The target was 55.

Target sequence: MGLVTNLEIRINSIQFVDDERVNVRFQGVDQEGQINLNGYVVATQMEYFQNAGMDPLKELVKQKIVERIEGTGVEEEGAAE

Starting antibody Fv, numbered sequentially along each chain: VH: QVQLQESGAELVRPGASVKLSCKASGYTFTKFPTNWVKQRPGQGLEWIGNIIAGLDKTNYNQKFKDKATLTVDKSSNTAYIQLSSPTSEDSAVYYCTRLGKQGLYWGQGTTLTVSA VL: DIQLTQSPALMSASPGEKVTMTCSASSSINDMYWYQQKPRSSPKPWIYLVSNSASGVPARFSGSGSGTSYSLTISSMEAEDAATYYCQQVYGGAFTFGGGTKLELK

A model of the two together, with the target as the first chain:
């Protein structure tokens, strides 16, 4: 195998959990079908609508995944259930 | 509680620019997009676009991109829609909305009538 | 572009009848909102996230569906249920409404 390809993200659902938080559920699969990721990332309404369009939203999801893997994201404090 | 108070009914002549307003209260205005929705008499609902006051960013339905201009005044928590060159096709109720957990919060609507 | 097609556009039901209306989506995102609108009034949130009832919605209303096919069901029609119902999705940051189903009391 010579080439490593980006994960192909498909957004499966959008869930507005409370007034501010948005869960963006996704599936990610690489070109070879060897890596399969499923789950959701948490965004605010502001972040979600700032990144309007399916391609920008997929990039937002990728950014949130990387932040989670690397631990660079800021844990949200005081979020209402 | 979330409240969206829209301006009163307007009667305008074709071509006379018009600007409708929506004053928000009960939440942090800059954290949420304000949407505008059009409903012609006896017709369905059409999303015009939204504006994110905290980012000065707009997202438009392509159908309305040359018709509507969305703006905000952050100091008064007020969103505006300006309609260019109104025609009879623009006669409708215009709603402002904000998305919450259970769906859209709706203003009471502003009736715009464009007549000769 | 997302399209939502509601069927039927117009229907009638007698008190006590089961009512089912549908909303077909051009994409499979498993997200659907429903609104009830009565004449001269703003739409009201009715069903959110496919199957959850909004505050104050009678238990006789339920939502279901997945993929491209969604339904709103009234288990037993009441006179106050006569209204127009709209489905709605948020897709790619855009809001799309169905054309509406007008439900009349027979």
């Amino acid at each position: 195998m010579g080439l490593v390809t980006n994960l192909e993200i498909r957004i499966n659902s959008i869930q507005f959990v409370d007034d501010e938080r948005v869960n963006v559920r996704f599936q990610g699969v690489d070109q070879e079908g060897q890596i399969n990721l499923n789950g959701y990332v948490v965004a605010t309404q502001m972040e979600y609508f700032q990144n309007a369009g399916m391609d920008p939203l997929k990039e937002l999801v990728k950014q949130k995944i990387v932040e989670r893997i690397e631990g660079t994201g800021v844990e949200e404090e005081g979020a209402a259930e | 509680q979330v409240q969206l108070q829209e301006s009163g009914a307007e009667l305008v002549r074709p071509g006379a620019s018009v600007k409708l307003s929506c004053k928000a209260s009960g939440y942090t205005f800059t954290k949420f997009p304000t949407n505008w929705v059009k409903q012609r008499p006896g017709q369905g609902l059409e999303w015009i676009g939204n504006i994110i006051a905290g980012l000065d960013k707009t997202n438009y339905n392509q159908k309305f991109k040359d018709k509507a201009t969305l703006t905000v005044d952050k100091s008064s928590n007020t969103a505006y829609i300006q309609l260019s060159s109104p025609t009879s096709e623009d006669s409708a109720v215009y709603y402002c909305t904000r998305l919450g957990k259970q769906g859209l919060y709706w203003g009471q609507g502003t009736t715009l009538t464009v007549s000769a | 572009d997302i399209q939502l097609t509601q069927s039927p556009a117009l229907m009638s039901a007698s008190p006590g009848e089961k009512v089912t209306m549908t909303c077909s989506a051009s994409s499979s995102i498993n997200d659907m909102y429903w609104y009830q609108q009565k004449p001269r009034s703003s739409p009201k949130p009715w069903i959110y996230l496919v199957s959850n009832s909004a505050s104050g919605v009678p238990a006789r209303f339920s939502g279901s569906g997945s993929g491209t096919s969604y339904s709103l069901t009234i288990s037993s029609m009441e006179a106050e249920d006569a209204a127009t119902y709209y489905c709605q999705q948020v897709y790619g940051g855009a809001f799309t409404f169905g054309g509406g189903t007008k439900l009349e009391l027979k």

Nothing was measured in the laboratory: all structures and effects on binding were computational predictions.

## Candidate 1

Swapping in VL Ile29→Leu + VL Phe95→Trp gave a far weaker predicted binder. Ile29 had grazed target residues Ile11 to Ile14, while Phe95 had rested against target Phe49. The variant could not be placed reliably, leaving the cause unresolved. The starting design remained the running best.

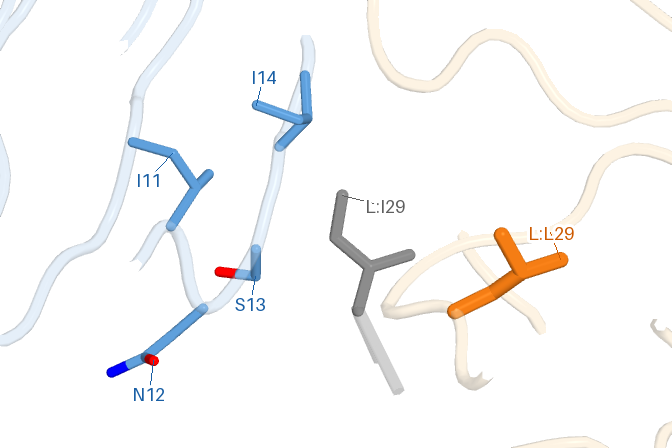
VL Ile29→Leu beside target Ile11 to Ile14, with the old side chain gray, the new one orange and the target blue. Only one of the repeated predictions is pictured each time, with dashes for its possible hydrogen bonds; some don't hold up in repeat predictions, and the text doesn't count them.

## Candidate 2

After VH Lys101→Tyr, predicted affinity fell. Lysine had lain against target Val17 and Asp18 in an acidic loop. Tyrosine met target Phe16 instead, and the binder shifted, separating VH Pro33 and VH Ile52 from target Phe49. The aromatic contact apparently did not compensate.

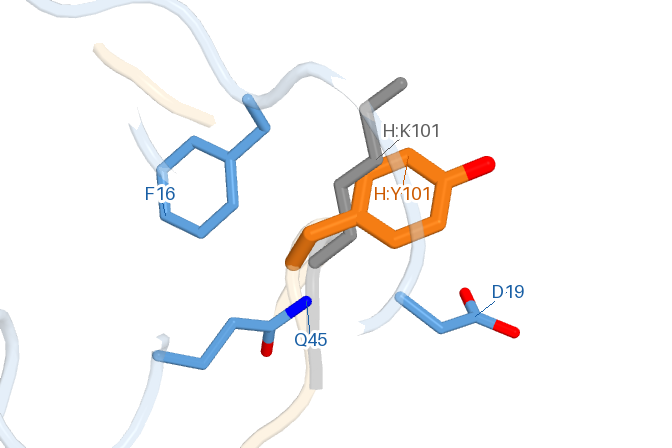
VH Lys101→Tyr near target Phe16, Asp19 and Gln45, with the old binder superposed on the new pose.

## Candidate 3

With VL Tyr33→Glu + VL Tyr91→Asp, predicted binding moved sharply downward. Tyr33 had brushed target Phe16 and Tyr91 had leaned on target Met54, but neither replacement held a stable contact. Carboxylates were probably poor partners for these nonpolar groups on an already acidic target.

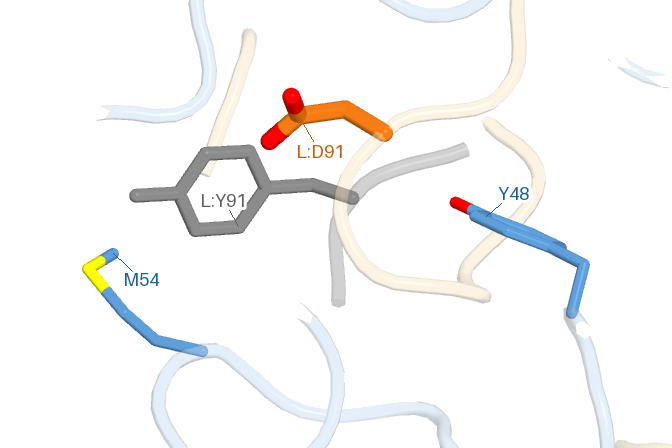
VL Tyr91→Asp near target Tyr48 and Met54.

## Candidate 4

Introducing VL Val90→Arg + VL Tyr91→Arg made the binder much weaker in the prediction, with no dependable pose. Val90 had nestled against target Phe16, Tyr48 and Phe49, and Tyr91 against target Met54. Long, charged side chains plausibly suited this hydrophobic patch badly, despite the target's overall negative charge.

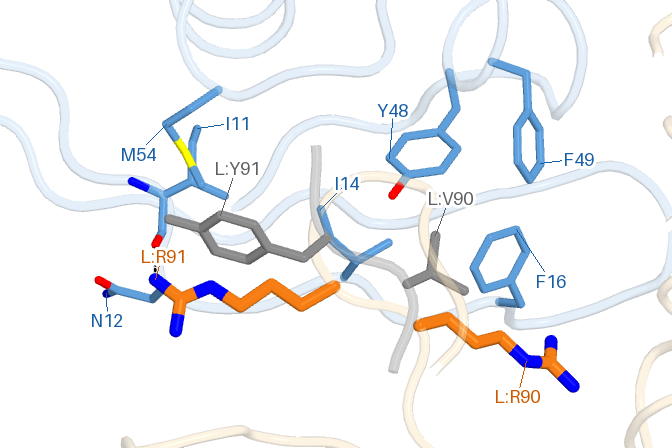
VL Val90→Arg + VL Tyr91→Arg near target Phe16, Tyr48, Phe49 and Met54.

## Candidate 5

Following VH Pro33→Met, the binder showed a large loss in predicted affinity. Methionine kept proline's contact with target Phe49 and also reached target Gln50. However, the pose moved, and VH Ile52 lost target Phe49 while VH Leu55 lost target Gln50. The compact proline ring probably fitted this site better.

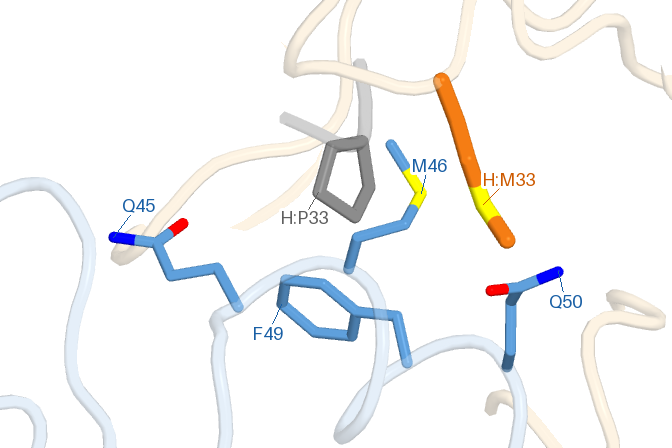
VH Pro33→Met among target Gln45, Met46, Phe49 and Gln50.

## Candidate 6

For VH Lys101→Pro + VL Gly92→Arg, predicted binding stayed about level. Pro101 exchanged target Val17 and Asp18 for Phe16. At VL 92, the backbone hydrogen bond moved from target Gly53 to Ala52, and arginine touched target Pro56. The shifted pose gave up some VH contacts with target Phe49, so gains and losses may have cancelled. Neither mutation was kept.

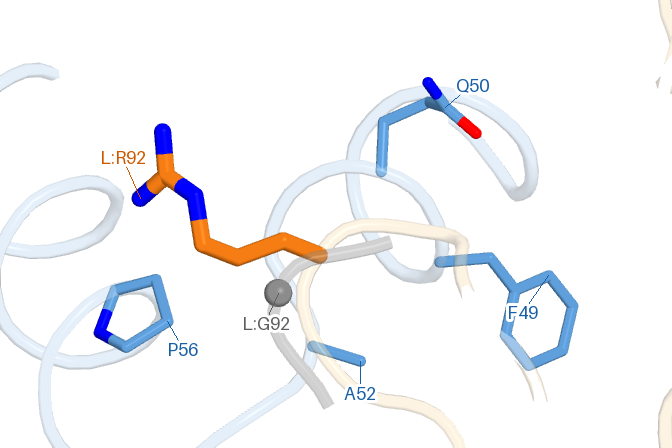
VL Gly92→Arg near target Phe49, Gln50, Ala52 and Pro56, with the old binder superposed on the new pose.

## Candidate 7

Substituting VH Lys31→His + VL Phe95→Tyr produced a weaker predicted binder. The Lys31 salt bridge to target Glu20 became a hydrogen bond, Tyr95 only skimmed target Phe49, and the pose changed. Either the lost charge pairing or the looser aromatic packing could have been responsible.

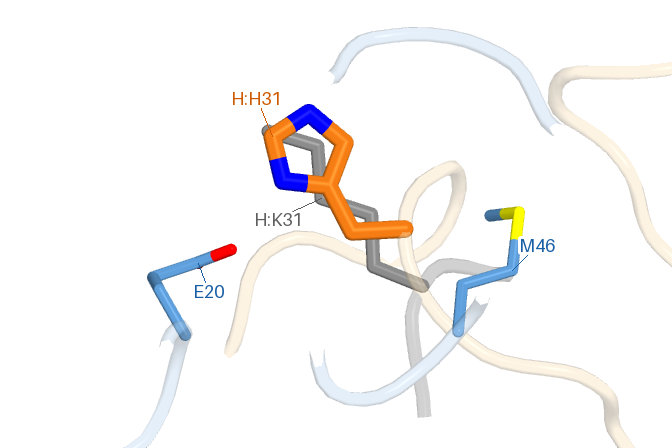
VH Lys31→His near target Glu20 and Met46.

## Candidate 8

After VH Gly54→Arg, predicted affinity dropped steeply and no credible complex emerged. Glycine had made only glancing contact with target Met46. Arginine may have lacked room, or the CDR-H2 turn may have needed glycine's backbone freedom.

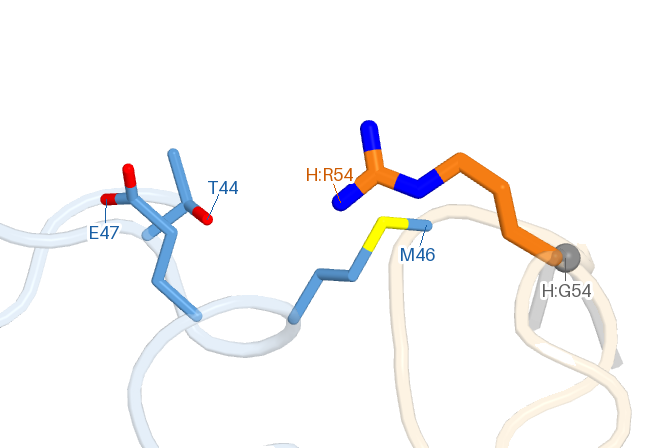
VH Gly54→Arg near target Thr44, Met46 and Glu47, with the variant superposed on the earlier pose.

## Candidate 9

With VL Gly92→Asp, predicted binding moved upward. Glycine had formed a backbone-to-backbone hydrogen bond with target Gly53. Aspartate also bonded to that backbone, while its own main chain bonded to target Tyr48. VH Lys57 and VL Asn30 gained hydrogen bonds to the backbones of target Phe49 and Asn12, respectively. This polar anchoring probably helped, and the candidate became the running best.

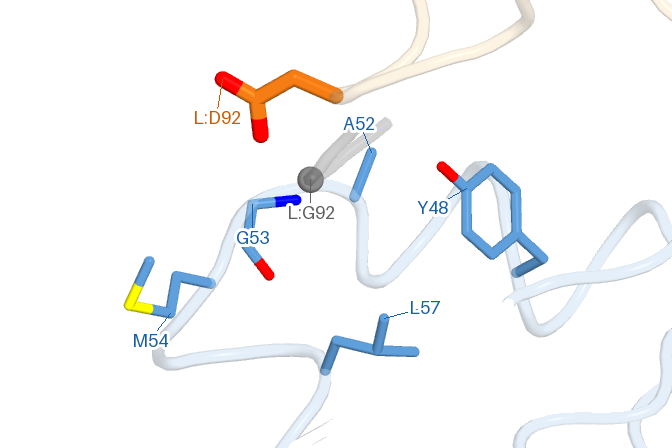
VL Gly92→Asp near target Tyr48, Ala52, Gly53, Met54 and Leu57.

## Candidate 10

Swapping in VH Thr30→Val + VH Leu99→Tyr left a weaker predicted binder. Residue 30 stayed marginal to target Met46. Tyr99 kept leucine's contact with target Phe16 and added a main-chain hydrogen bond to target Gln45. However, the recently gained bonds to target Asn12, Tyr48 and Phe49 disappeared, suggesting that the larger ring unsettled the fit.

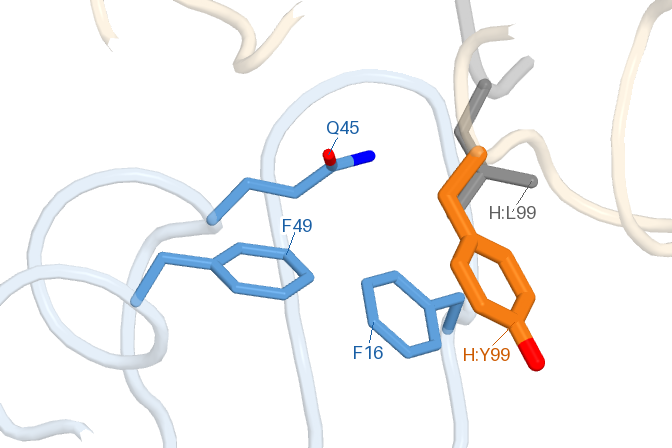
VH Leu99→Tyr near target Phe16, Gln45 and Phe49.

## Candidate 11

After VH Leu55→Thr + VL Gly93→Phe, the binder showed a predicted gain in affinity. Threonine gave up leucine's contact with target Met46 but hydrogen-bonded to target Gln50. Where glycine had made only light contact, Phe93 covered target Tyr48, Ala52, Gly53 and Leu57 and bonded to Tyr48 through its backbone. Both polar pairing and nonpolar burial could have contributed, and the pair entered the running best.

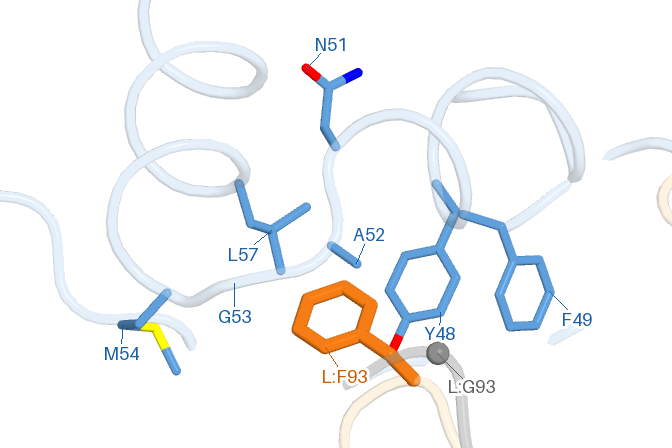
VL Gly93→Phe near target Tyr48, Ala52, Gly53 and Leu57.

## Candidate 12

For VH Thr30→Leu + VH Leu99→Tyr, the predicted direction of binding was downward. Residue 30 again hardly reached target Met46. Tyr99 retained target Phe16 and the backbone bond to target Gln45, but its packing moved from Gln45 to Phe49. VH Lys101 lost its backbone bond to target Asp19. Tyr99 was common to both such setbacks, though never tested alone.

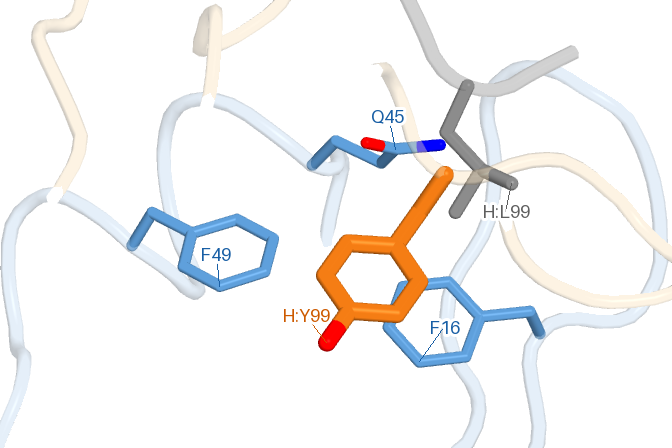
VH Leu99→Tyr beside target Phe16, Gln45 and Phe49.

## Candidate 13

Introducing VL Phe93→Tyr yielded a weaker predicted binder. Tyrosine still touched target Ala52 and Gly53, but lost the packing against target Tyr48 and Leu57 and the backbone bond to Tyr48. The added hydroxyl was probably hard to accommodate in this largely nonpolar site.

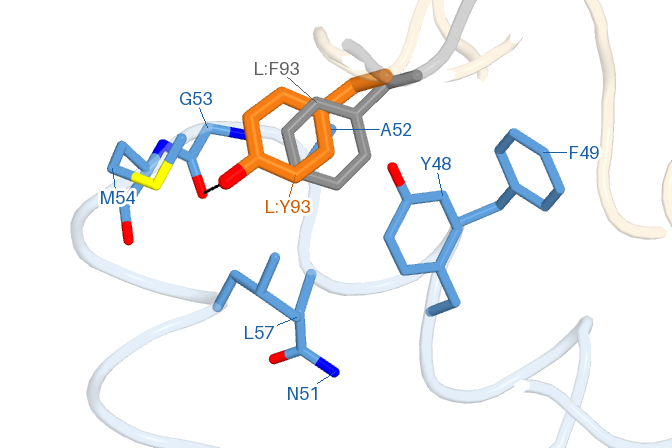
VL Phe93→Tyr near target Tyr48, Ala52, Gly53 and Leu57.

## Candidate 14

Following VH Leu99→Lys + VL Tyr33→Asn, predicted affinity declined. Lys99 reproduced leucine's contacts with target Phe16 and Gln45, while Asn33 lost tyrosine's faint contact with target Phe16. These small changes did not explain the result, although placing a charge beside Phe16 may have been costly.

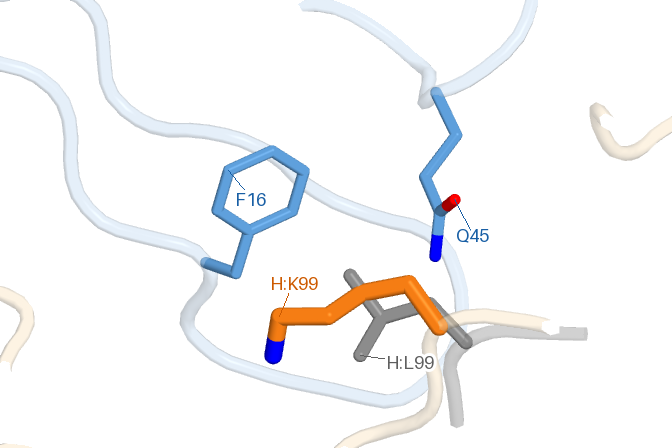
VH Leu99→Lys near target Phe16 and Gln45.

## Candidate 15

With VL Phe93→Asp, predicted binding turned steeply downward, and the pose became uncertain. The mutation replaced the ring covering target Tyr48, Ala52, Gly53 and Leu57 with a carboxylate. Together with the tyrosine result, this suggested that the site disfavored polar side chains.

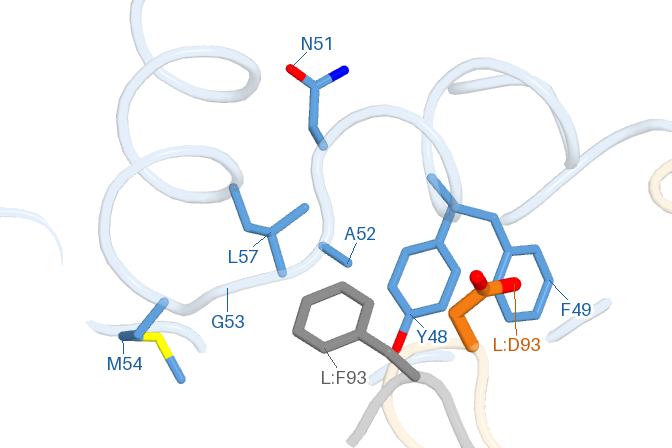
VL Phe93→Asp near target Tyr48, Ala52, Gly53 and Leu57, with the variant superposed on the earlier pose.

## Candidate 16

Substituting VL Asp92→Tyr + VL Phe93→Gly gave a stronger predicted binder. Asp92 had by then retained only slight contact with target Tyr48. Tyr92 lay against target Ile14, Gly53, Met54 and Leu57, with main-chain hydrogen bonds to Tyr48 and Gly53. Gly93 surrendered phenylalanine's packing but kept the backbone bond to target Tyr48, and VL Ile29 engaged target Asn12 and Ile14. The ring appeared better placed at position 92, with glycine perhaps making room. This became the running best.

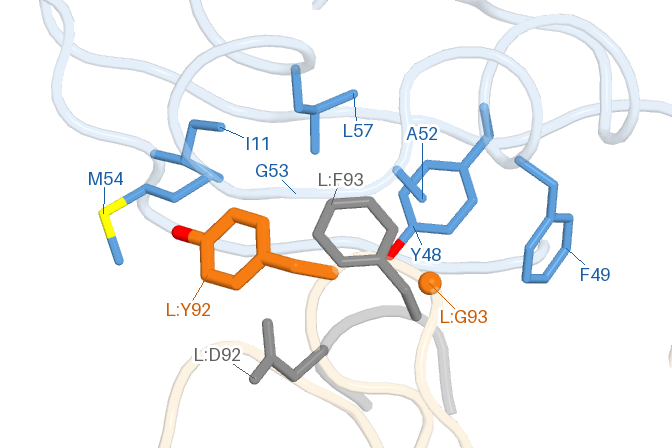
VL Asp92→Tyr + VL Phe93→Gly near target Tyr48, Gly53, Met54 and Leu57.

## Candidate 17

After VH Pro33→Met + VH Thr55→Leu, the binder showed a large predicted loss in affinity. Met33 still met target Phe49, while Leu55 regained target Met46 but forfeited the hydrogen bond to target Gln50. VH Asn59 lost its bond to the target Phe49 backbone, and VL Tyr92 lost target Ile14. Methionine was the likelier cause, having been strongly unfavorable alone.

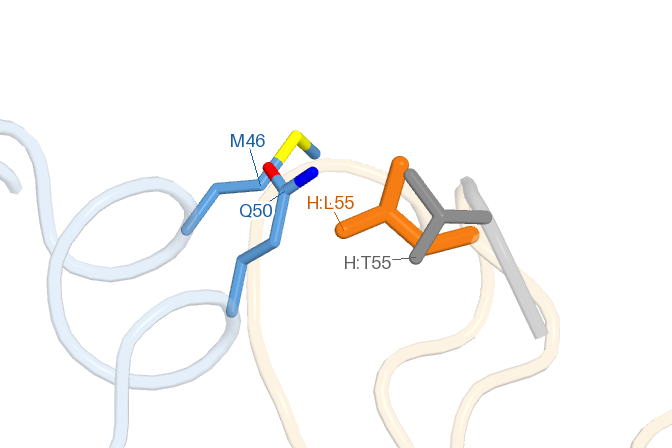
VH Thr55→Leu near target Met46 and Gln50.

## Final design and target preferences

Candidate 16 was the best overall, with a confidently modelled interface and far stronger predicted binding than the start. Its net mutations were VH Leu55→Thr + VL Gly92→Tyr.

Final sequence: VH: QVQLQESGAELVRPGASVKLSCKASGYTFTKFPTNWVKQRPGQGLEWIGNIIAGTDKTNYNQKFKDKATLTVDKSSNTAYIQLSSPTSEDSAVYYCTRLGKQGLYWGQGTTLTVSA VL: DIQLTQSPALMSASPGEKVTMTCSASSSINDMYWYQQKPRSSPKPWIYLVSNSASGVPARFSGSGSGTSYSLTISSMEAEDAATYYCQQVYYGAFTFGGGTKLELK

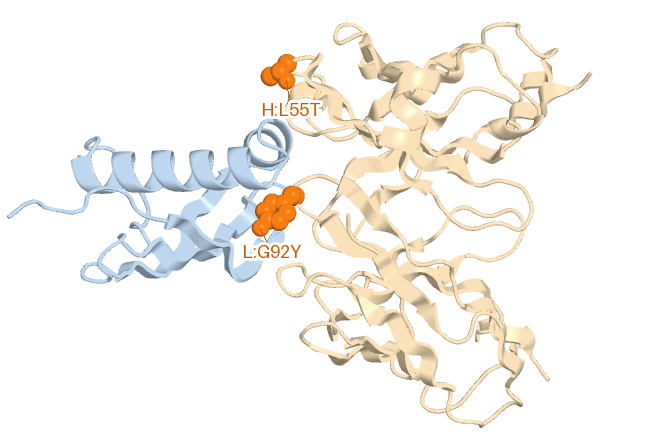
The final complex, with the target pale blue, the binder pale orange and side chains differing from the start as orange spheres.

The predictions favored close nonpolar packing around target Phe16 and Phe49, supplied by VH Pro33, VH Ile52, VH Leu99, VL Val90 and VL Phe95. They also favored an aromatic ring in CDR-L3 reaching target Gly53 and Leu57, best provided by VL Tyr92 beside VL Gly93, with both backbones bonded to target Tyr48.

Around this core, the preferred design placed small polar side chains: VH Thr55 at target Gln50 and VH Asn59 at the target Phe49 backbone. Basic VH Arg98 and VH Lys101 faced the acidic loop at target Asp18 and Asp19.

The predictions argued against methionine at VH 33, arginine at VH 54, tyrosine at VH 101, and tyrosine or aspartate at VL 93. On the evidence of paired mutations only, they also disfavored charges at VL 90 and 91 and replacement of VH Leu99, VL Tyr33 or VL Phe95.